Engineer: The target is a carrier domain-containing protein from Streptomyces, possibly just one domain of it. Its sequence is: MTMTTTQLEQQILDHLREQYAAPPESTPETTFEALEYDSLVVVELSLSLGKMYAVELEDAEIKEAGSAAGLAALLLAKGVTGVTG

The starting binder is a nanobody: EVQLVESGGGLVQAGESLRLSCAASGSTSDIRRYGWYRQPPGKQREGVAAILVDGIPIYAESVKGRFAISKANAKNTVYLQMNSLRPEDTAVYYCKVMKRYGLYWGQGTQVTVSS

Computed backbone of the complex, before any changes:
Amino acid sequence: MTMTTTQLEQQILDHLREQYAAPPESTPETTFEALEYDSLVVVELSLSLGKMYAVELEDAEIKEAGSAAGLAALLLAKGVTGVTG
Amino acid sequence: EVQLVESGGGLVQAGESLRLSCAASGSTSDIRRYGWYRQPPGKQREGVAAILVDGIPIYAESVKGRFAISKANAKNTVYLQMNSLRPEDTAVYYCKVMKRYGLYWGQGTQVTVSS
């Protein structure tokens, strides 16, 4: 089953809320800077998201993506999921 | 509603070791991640090591092989063993926890490494 862009964004945001203290008012556009994520969290995200979506992710790509919305765009560009709309 | 108390900092010579402790109290059962951070003089705070609830440790490249993070679940305490200390390790070291919807910092402990 393929996920829409919005569903992928929400899935990533839920991961940040559950594991990395993203507050309930956060949105897919909330930046990692605003969440106060540091280089350790960036490394952790490259590993966890790489495992979750079966892709190779570089720390620099996570940092450049900068938010759940940016990560969703990155994953789509790597062919991780389909968009139905 | 999580309180963090760091201890174990001090002044040491290059090449020596220190062990930092961070005791967590309050609502600790849902902590997802413990981390150690440091702020060198005149620089931004940087990550040093983290340990997830499943016990997997992650390290900054600058400390790999020299520092070891561990936790004692029964005591809600996380440790940082710092071996082969260098003057550039001089910093205030902070404990940080992440839990669902909550992020908490300790007050910090000074580590000074003289040459």

Where does it sit?

Analyst: On a patch of helix and loop. All structures and outcomes here are computed predictions, untested by experiment. Numbering runs sequentially along each chain, without an antibody scheme.

In the binder's CDR1, Arg32 forms a salt bridge with target Glu18 and touches Gln19, while Arg33 pairs with Glu44 and lies against Tyr20. Framework Tyr37 hydrogen-bonds to target Asp38, and CDR2's Ile58 rests on Val43 and Glu44. In CDR3, Met98 covers target Tyr20 and Ala21, Arg100 pairs with Glu18, and Tyr101 meets Arg17, Pro23 and Pro24. This design is our first reference.

Engineer: Is the mutant with R100P and Y101G a better binder than the reference?

Analyst: Yes, it is predicted to be far better. In CDR3, Pro100 still touches target Glu18 but gives up the salt bridge, and Gly101 loses the tyrosine's packing. Elsewhere, binder Leu52 gains contact with target Tyr20. Proline's rigidity may favor a loop shape that fits, though neither substitution can be credited alone. This mutant becomes the reference.

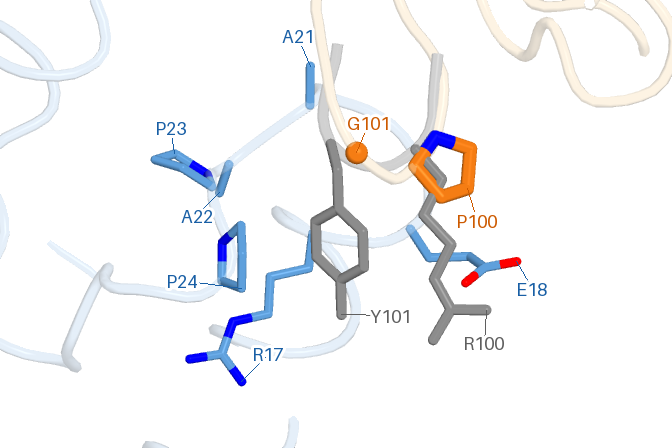
R100P and Y101G, with old side chains in gray and new in orange, near target Arg17, Glu18, Pro23 and Pro24 in blue. These views use one predicted model apiece and draw its polar contacts as dashes; only those that persist from model to model count as bonds in the text.

Engineer: Would K99V with G102A be a gain or a loss for binding?

Analyst: A predicted gain. Both CDR3 positions skim target Ala21 before and after, and Val99 also brushes Arg17 and Glu18. Binder Gly101 gains a backbone-to-backbone hydrogen bond with target Arg17, which suggests the pair helps position the loop. Both substitutions carry forward.

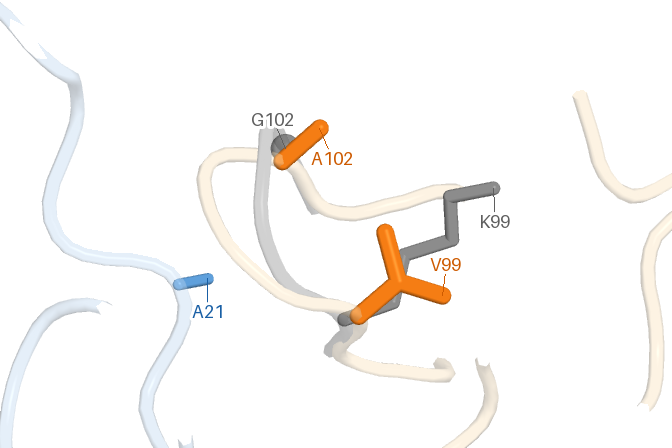
K99V and G102A beside target Ala21.

Engineer: What would you expect D30S and L52T to do to binding strength?

Analyst: Probably nothing, by the predictions. CDR1 position 30 has no lasting contact either way. In CDR2, Leu52's packing against target Tyr20 gives way to a faint touch of threonine on Glu44, and binder Ile58 loses target Leu40. Those contacts seem dispensable, and the reference stays.

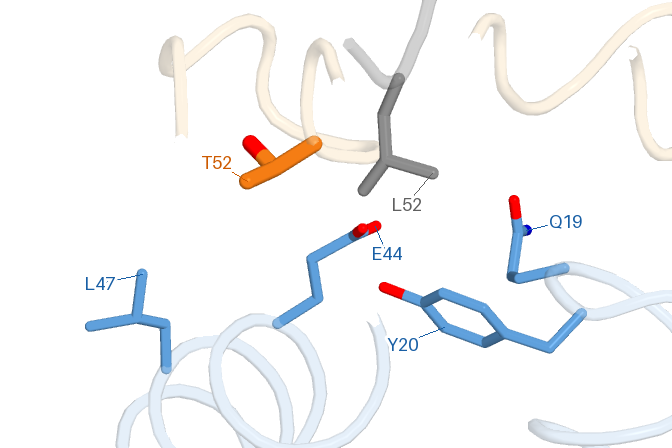
L52T near target Gln19, Tyr20, Glu44 and Leu47.

Engineer: Is binding impaired by V53S and I58V?

Analyst: No, it is predicted to be preserved. In CDR2, neither residue at 53 engages the target. Val58, a carbon shorter than isoleucine, keeps target Val43 and Glu44 but loses Leu40, so a smaller hydrophobic group appears sufficient. The reference is unchanged.

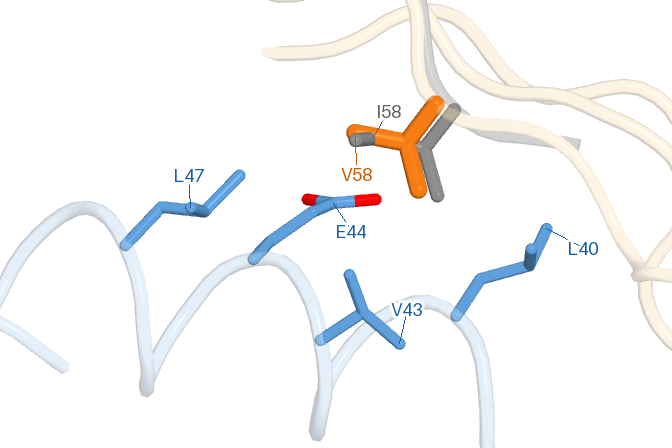
I58V facing target Leu40, Val43, Glu44 and Leu47.

Engineer: Tell me what L52T and I58V together do to affinity.

Analyst: They leave modelled affinity about the same. Thr52 loses leucine's contact with target Tyr20, while Val58 this time keeps Leu40 and Glu44 and loses Val43. The exact CDR2 packing apparently has some latitude. Neither substitution is kept.

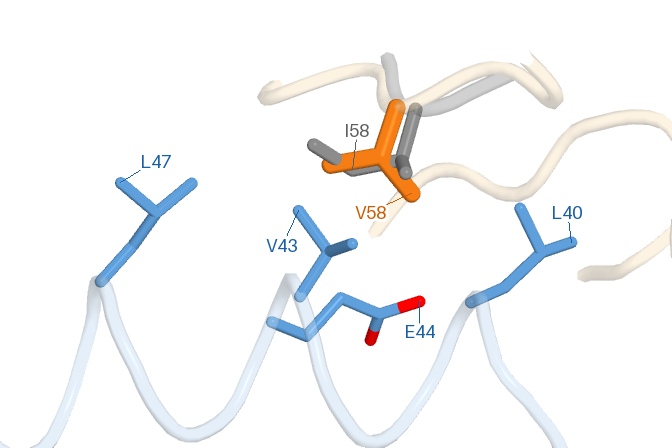
I58V with target Leu40, Val43, Glu44 and Leu47.

Engineer: Would R33N and P100Y make the binder better?

Analyst: Probably not; it is predicted to be far worse, so the reference stands. The mutant cannot be placed reliably, leaving its contacts unknown. Short, neutral asparagine cannot reproduce Arg33's salt bridge to target Glu44, and tyrosine removes proline's constraint beside Glu18. Either could be responsible.

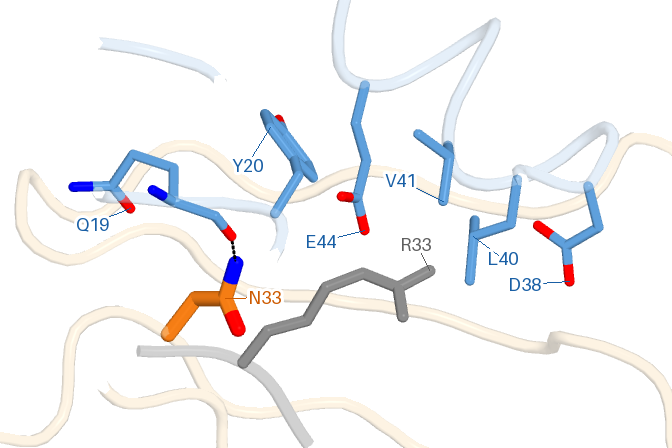
R33N near target Tyr20, Asp38 and Glu44.

Engineer: Does the I56T and L103A version bind better than the reference?

Analyst: No, they are computed to be on par. CDR2 position 56 makes no stable contact in either form. In CDR3, Leu103 rests against target Ala21, which alanine only grazes, at no apparent net cost. The pair is not adopted.

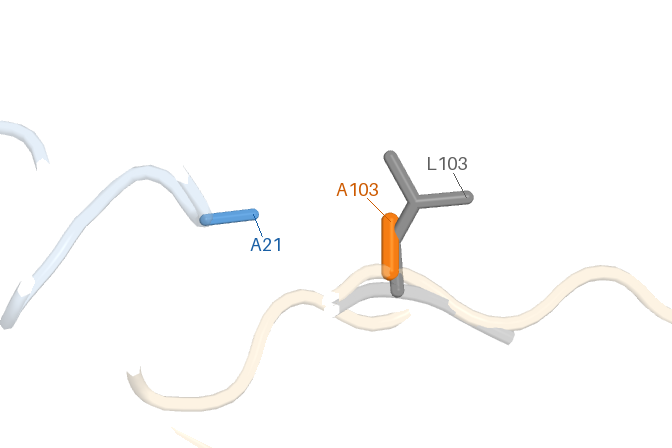
L103A beside target Ala21.

Engineer: Are R32F and G101V a gain or a loss?

Analyst: A large predicted loss, with no dependable binding arrangement. Phenylalanine cannot replace Arg32's charge pairing with target Glu18. Valine, branched close to the backbone, might also disturb the hydrogen bond Gly101 makes to target Arg17. The effects cannot be separated, and both substitutions are dropped.

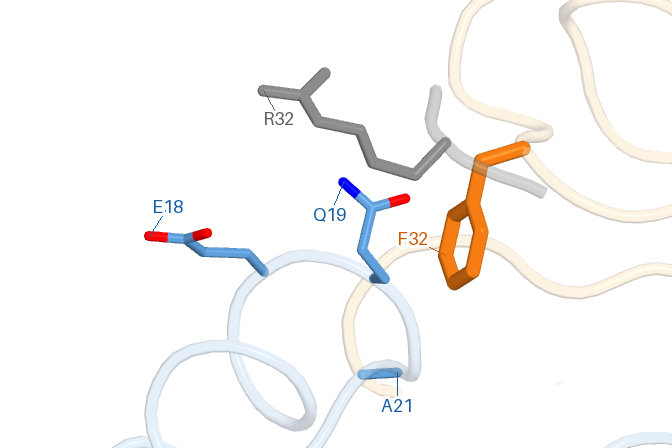
R32F near target Glu18, Gln19 and Ala21.

Engineer: What should M98I and P100E do to the strength of binding, if anything?

Analyst: They are expected to weaken it greatly, so the reference remains. The mutant's placement is uncertain. Isoleucine may fit target Tyr20 and Ala21 less well than flexible Met98, and glutamate in place of Pro100 could be repelled by target Glu18.

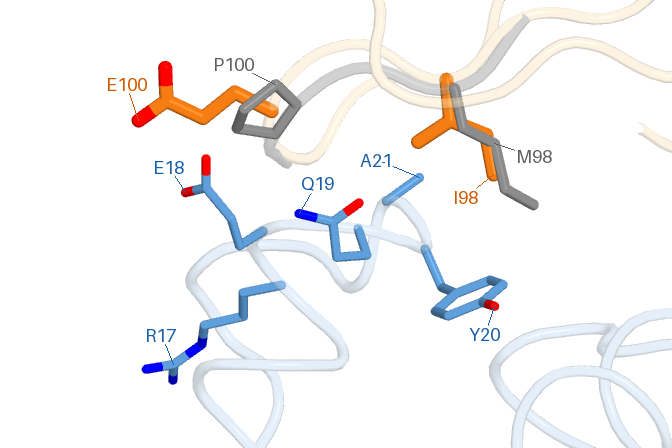
M98I and P100E overlaid on the reference pose, with target Glu18, Tyr20 and Ala21.

Engineer: Do V99Q and G101F impair binding?

Analyst: No, modelled binding holds. Gln99 brushes target Arg17, Glu18 and Ala21 as valine does. Phe101 retains the backbone hydrogen bond to target Arg17 and adds packing against Arg17 and Pro24. Position 101 evidently has room for a ring, but the pair brings no advantage and is not kept.

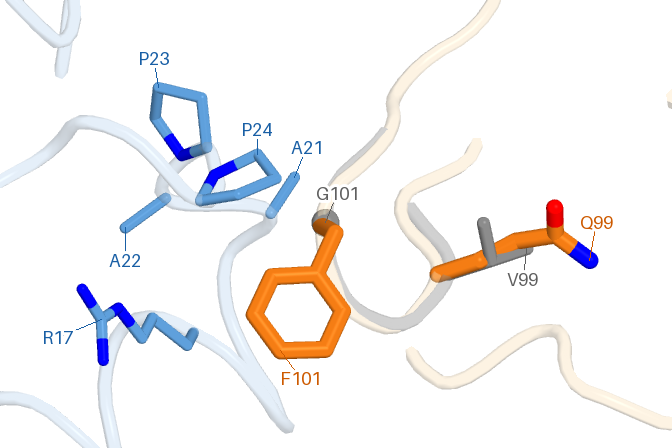
V99Q and G101F near target Arg17, Ala21 and Pro24.

Engineer: What do L52P and P100N do to affinity?

Analyst: They lower predicted affinity sharply, and no trustworthy pose emerges. In the reference, Leu52 touches target Tyr20 and Pro100 touches Glu18. Since threonine is tolerated at 52, losing leucine's contact seems an unlikely cause. Proline may distort CDR2, or asparagine may loosen CDR3. The reference stays.

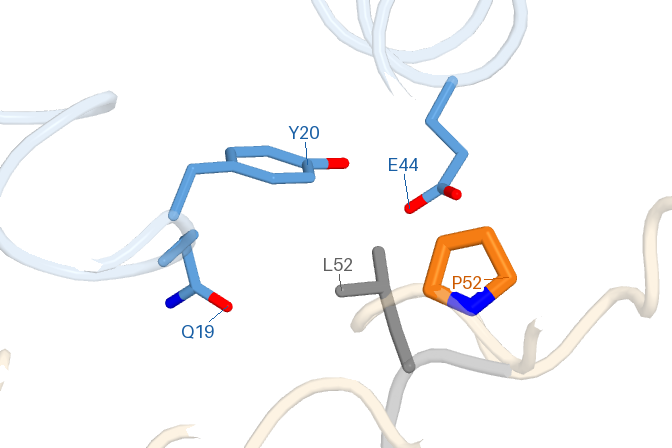
L52P overlaid on the reference pose, near target Gln19, Tyr20 and Glu44.

Engineer: Would R32L with L52F improve the binder?

Analyst: Probably not; it looks far worse in the predictions. Leu32 keeps target Gln19 but loses Glu18 and its salt bridge, and binder Pro100 also leaves Glu18. Phe52 lies against target Glu44 instead of Tyr20. A new salt bridge from binder Lys96 to target Asp38 does not compensate. Releasing Glu18 is a plausible cause, though the bulkier Phe52 may contribute. Neither is retained.

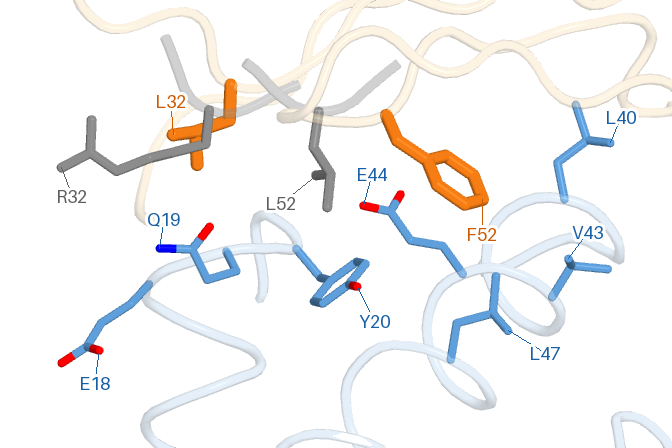
R32L and L52F with target Glu18, Gln19, Tyr20 and Glu44.

Engineer: Is the P100Y and G101I mutant a better binder than the reference?

Analyst: No, it is predicted to be much poorer and is set aside. Its position on the target is unresolved. Replacing Pro100 and putting a beta-branched residue next door may upset the loop shape that reaches target Glu18 and the Arg17 backbone.

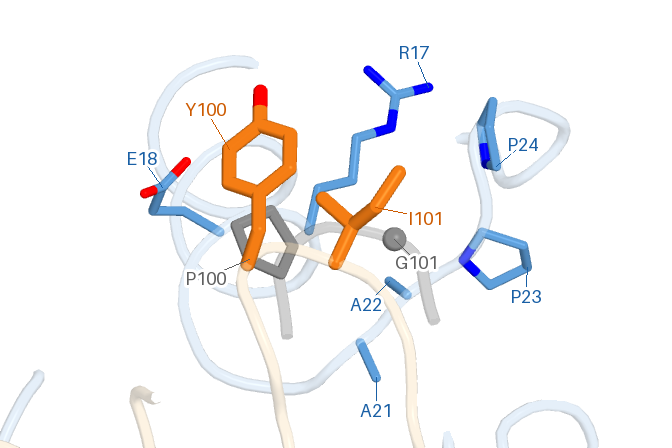
P100Y and G101I overlaid on the reference pose, with target Arg17, Glu18 and Pro24.

Engineer: Would binding gain or lose from Y59W and P100F?

Analyst: It is computed to lose heavily, so the reference holds. There is no reliable structure to read. CDR2's Tyr59 only grazes target Leu40, whereas Pro100 sits against Glu18. Every mutant replacing that proline so far fares badly, which points to position 100 without clearing the tryptophan.

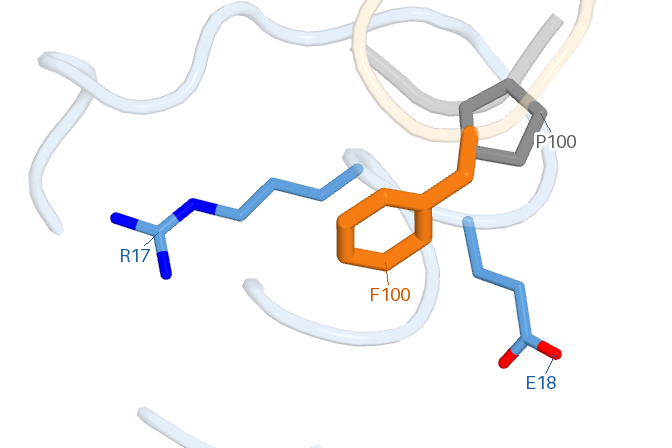
P100F beside target Arg17 and Glu18.

Engineer: How would you expect P57I and L103A to affect binding strength?

Analyst: They probably strengthen it, according to the predictions. Neither proline nor isoleucine at CDR2 position 57 holds a target contact, and Ala103 reduces leucine's packing on target Ala21 to a light touch, so the contacts do not explain the gain. L103A is neutral alongside I56T, hinting that P57I matters, alone or in combination. Both enter the reference.

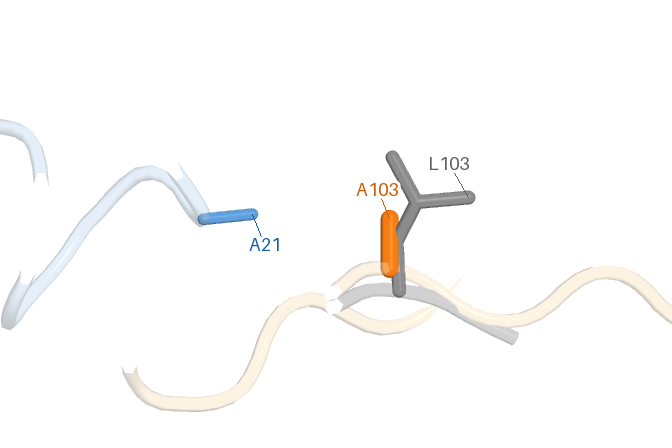
L103A next to target Ala21.

Engineer: Is binding impaired by Y59F and G101M?

Analyst: No, it is expected to be maintained. Phe59 skims target Leu40 just as tyrosine does. Met101 preserves the backbone hydrogen bond to target Arg17 and adds contact with Arg17 and Pro24, without evident benefit. The reference is unchanged.

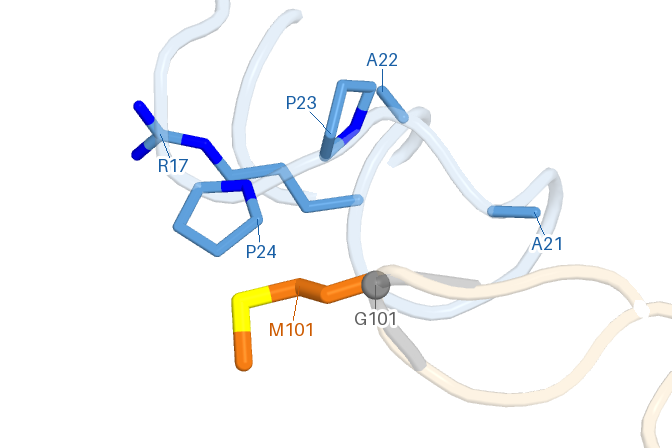
G101M near target Arg17, Pro23 and Pro24.

Engineer: Which design is best overall?

Analyst: The one carrying P57I, K99V, R100P, Y101G, G102A and L103A. It is predicted to bind far better than the start, with a confidently modelled interface. Its sequence is: EVQLVESGGGLVQAGESLRLSCAASGSTSDIRRYGWYRQPPGKQREGVAAILVDGIIIYAESVKGRFAISKANAKNTVYLQMNSLRPEDTAVYYCKVMVPGAAYWGQGTQVTVSS

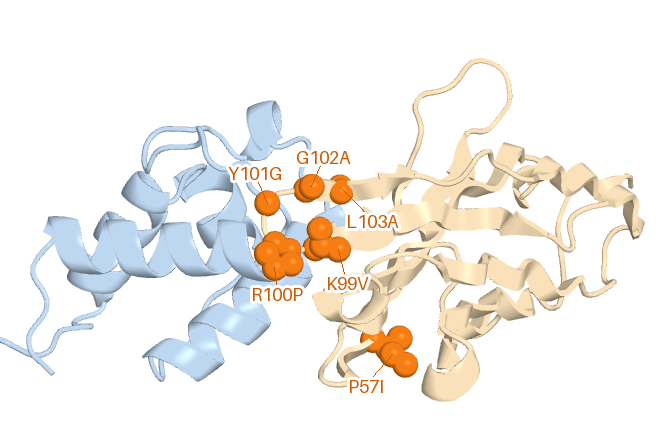
The final complex, with the target in pale blue, the binder in pale orange and side chains that differ from the start as orange spheres.

Engineer: What does this target want from a binder?

Analyst: The predictions favor positive charges facing its glutamates: binder Arg32 at target Glu18 and Arg33 at Glu44. Around them, binder Tyr37 hydrogen-bonds to target Asp38, Met98 covers Tyr20 and Ala21, and isoleucine or valine at 58 meets the helix bearing Leu40, Val43 and Glu44. Binder Leu52 ends up against Glu44 too, and threonine is tolerated in its place.

In CDR3, they favor proline at 100 against target Glu18, and a backbone hydrogen bond from 101 to target Arg17, which glycine, phenylalanine and methionine all supply. Loop shape seems to matter more than added contact.

They argue against replacing Pro100 or either CDR1 arginine and, more tentatively, against valine or isoleucine at 101 and proline or phenylalanine at 52. Each of these warnings comes from paired substitutions, so blame on any single position remains an inference.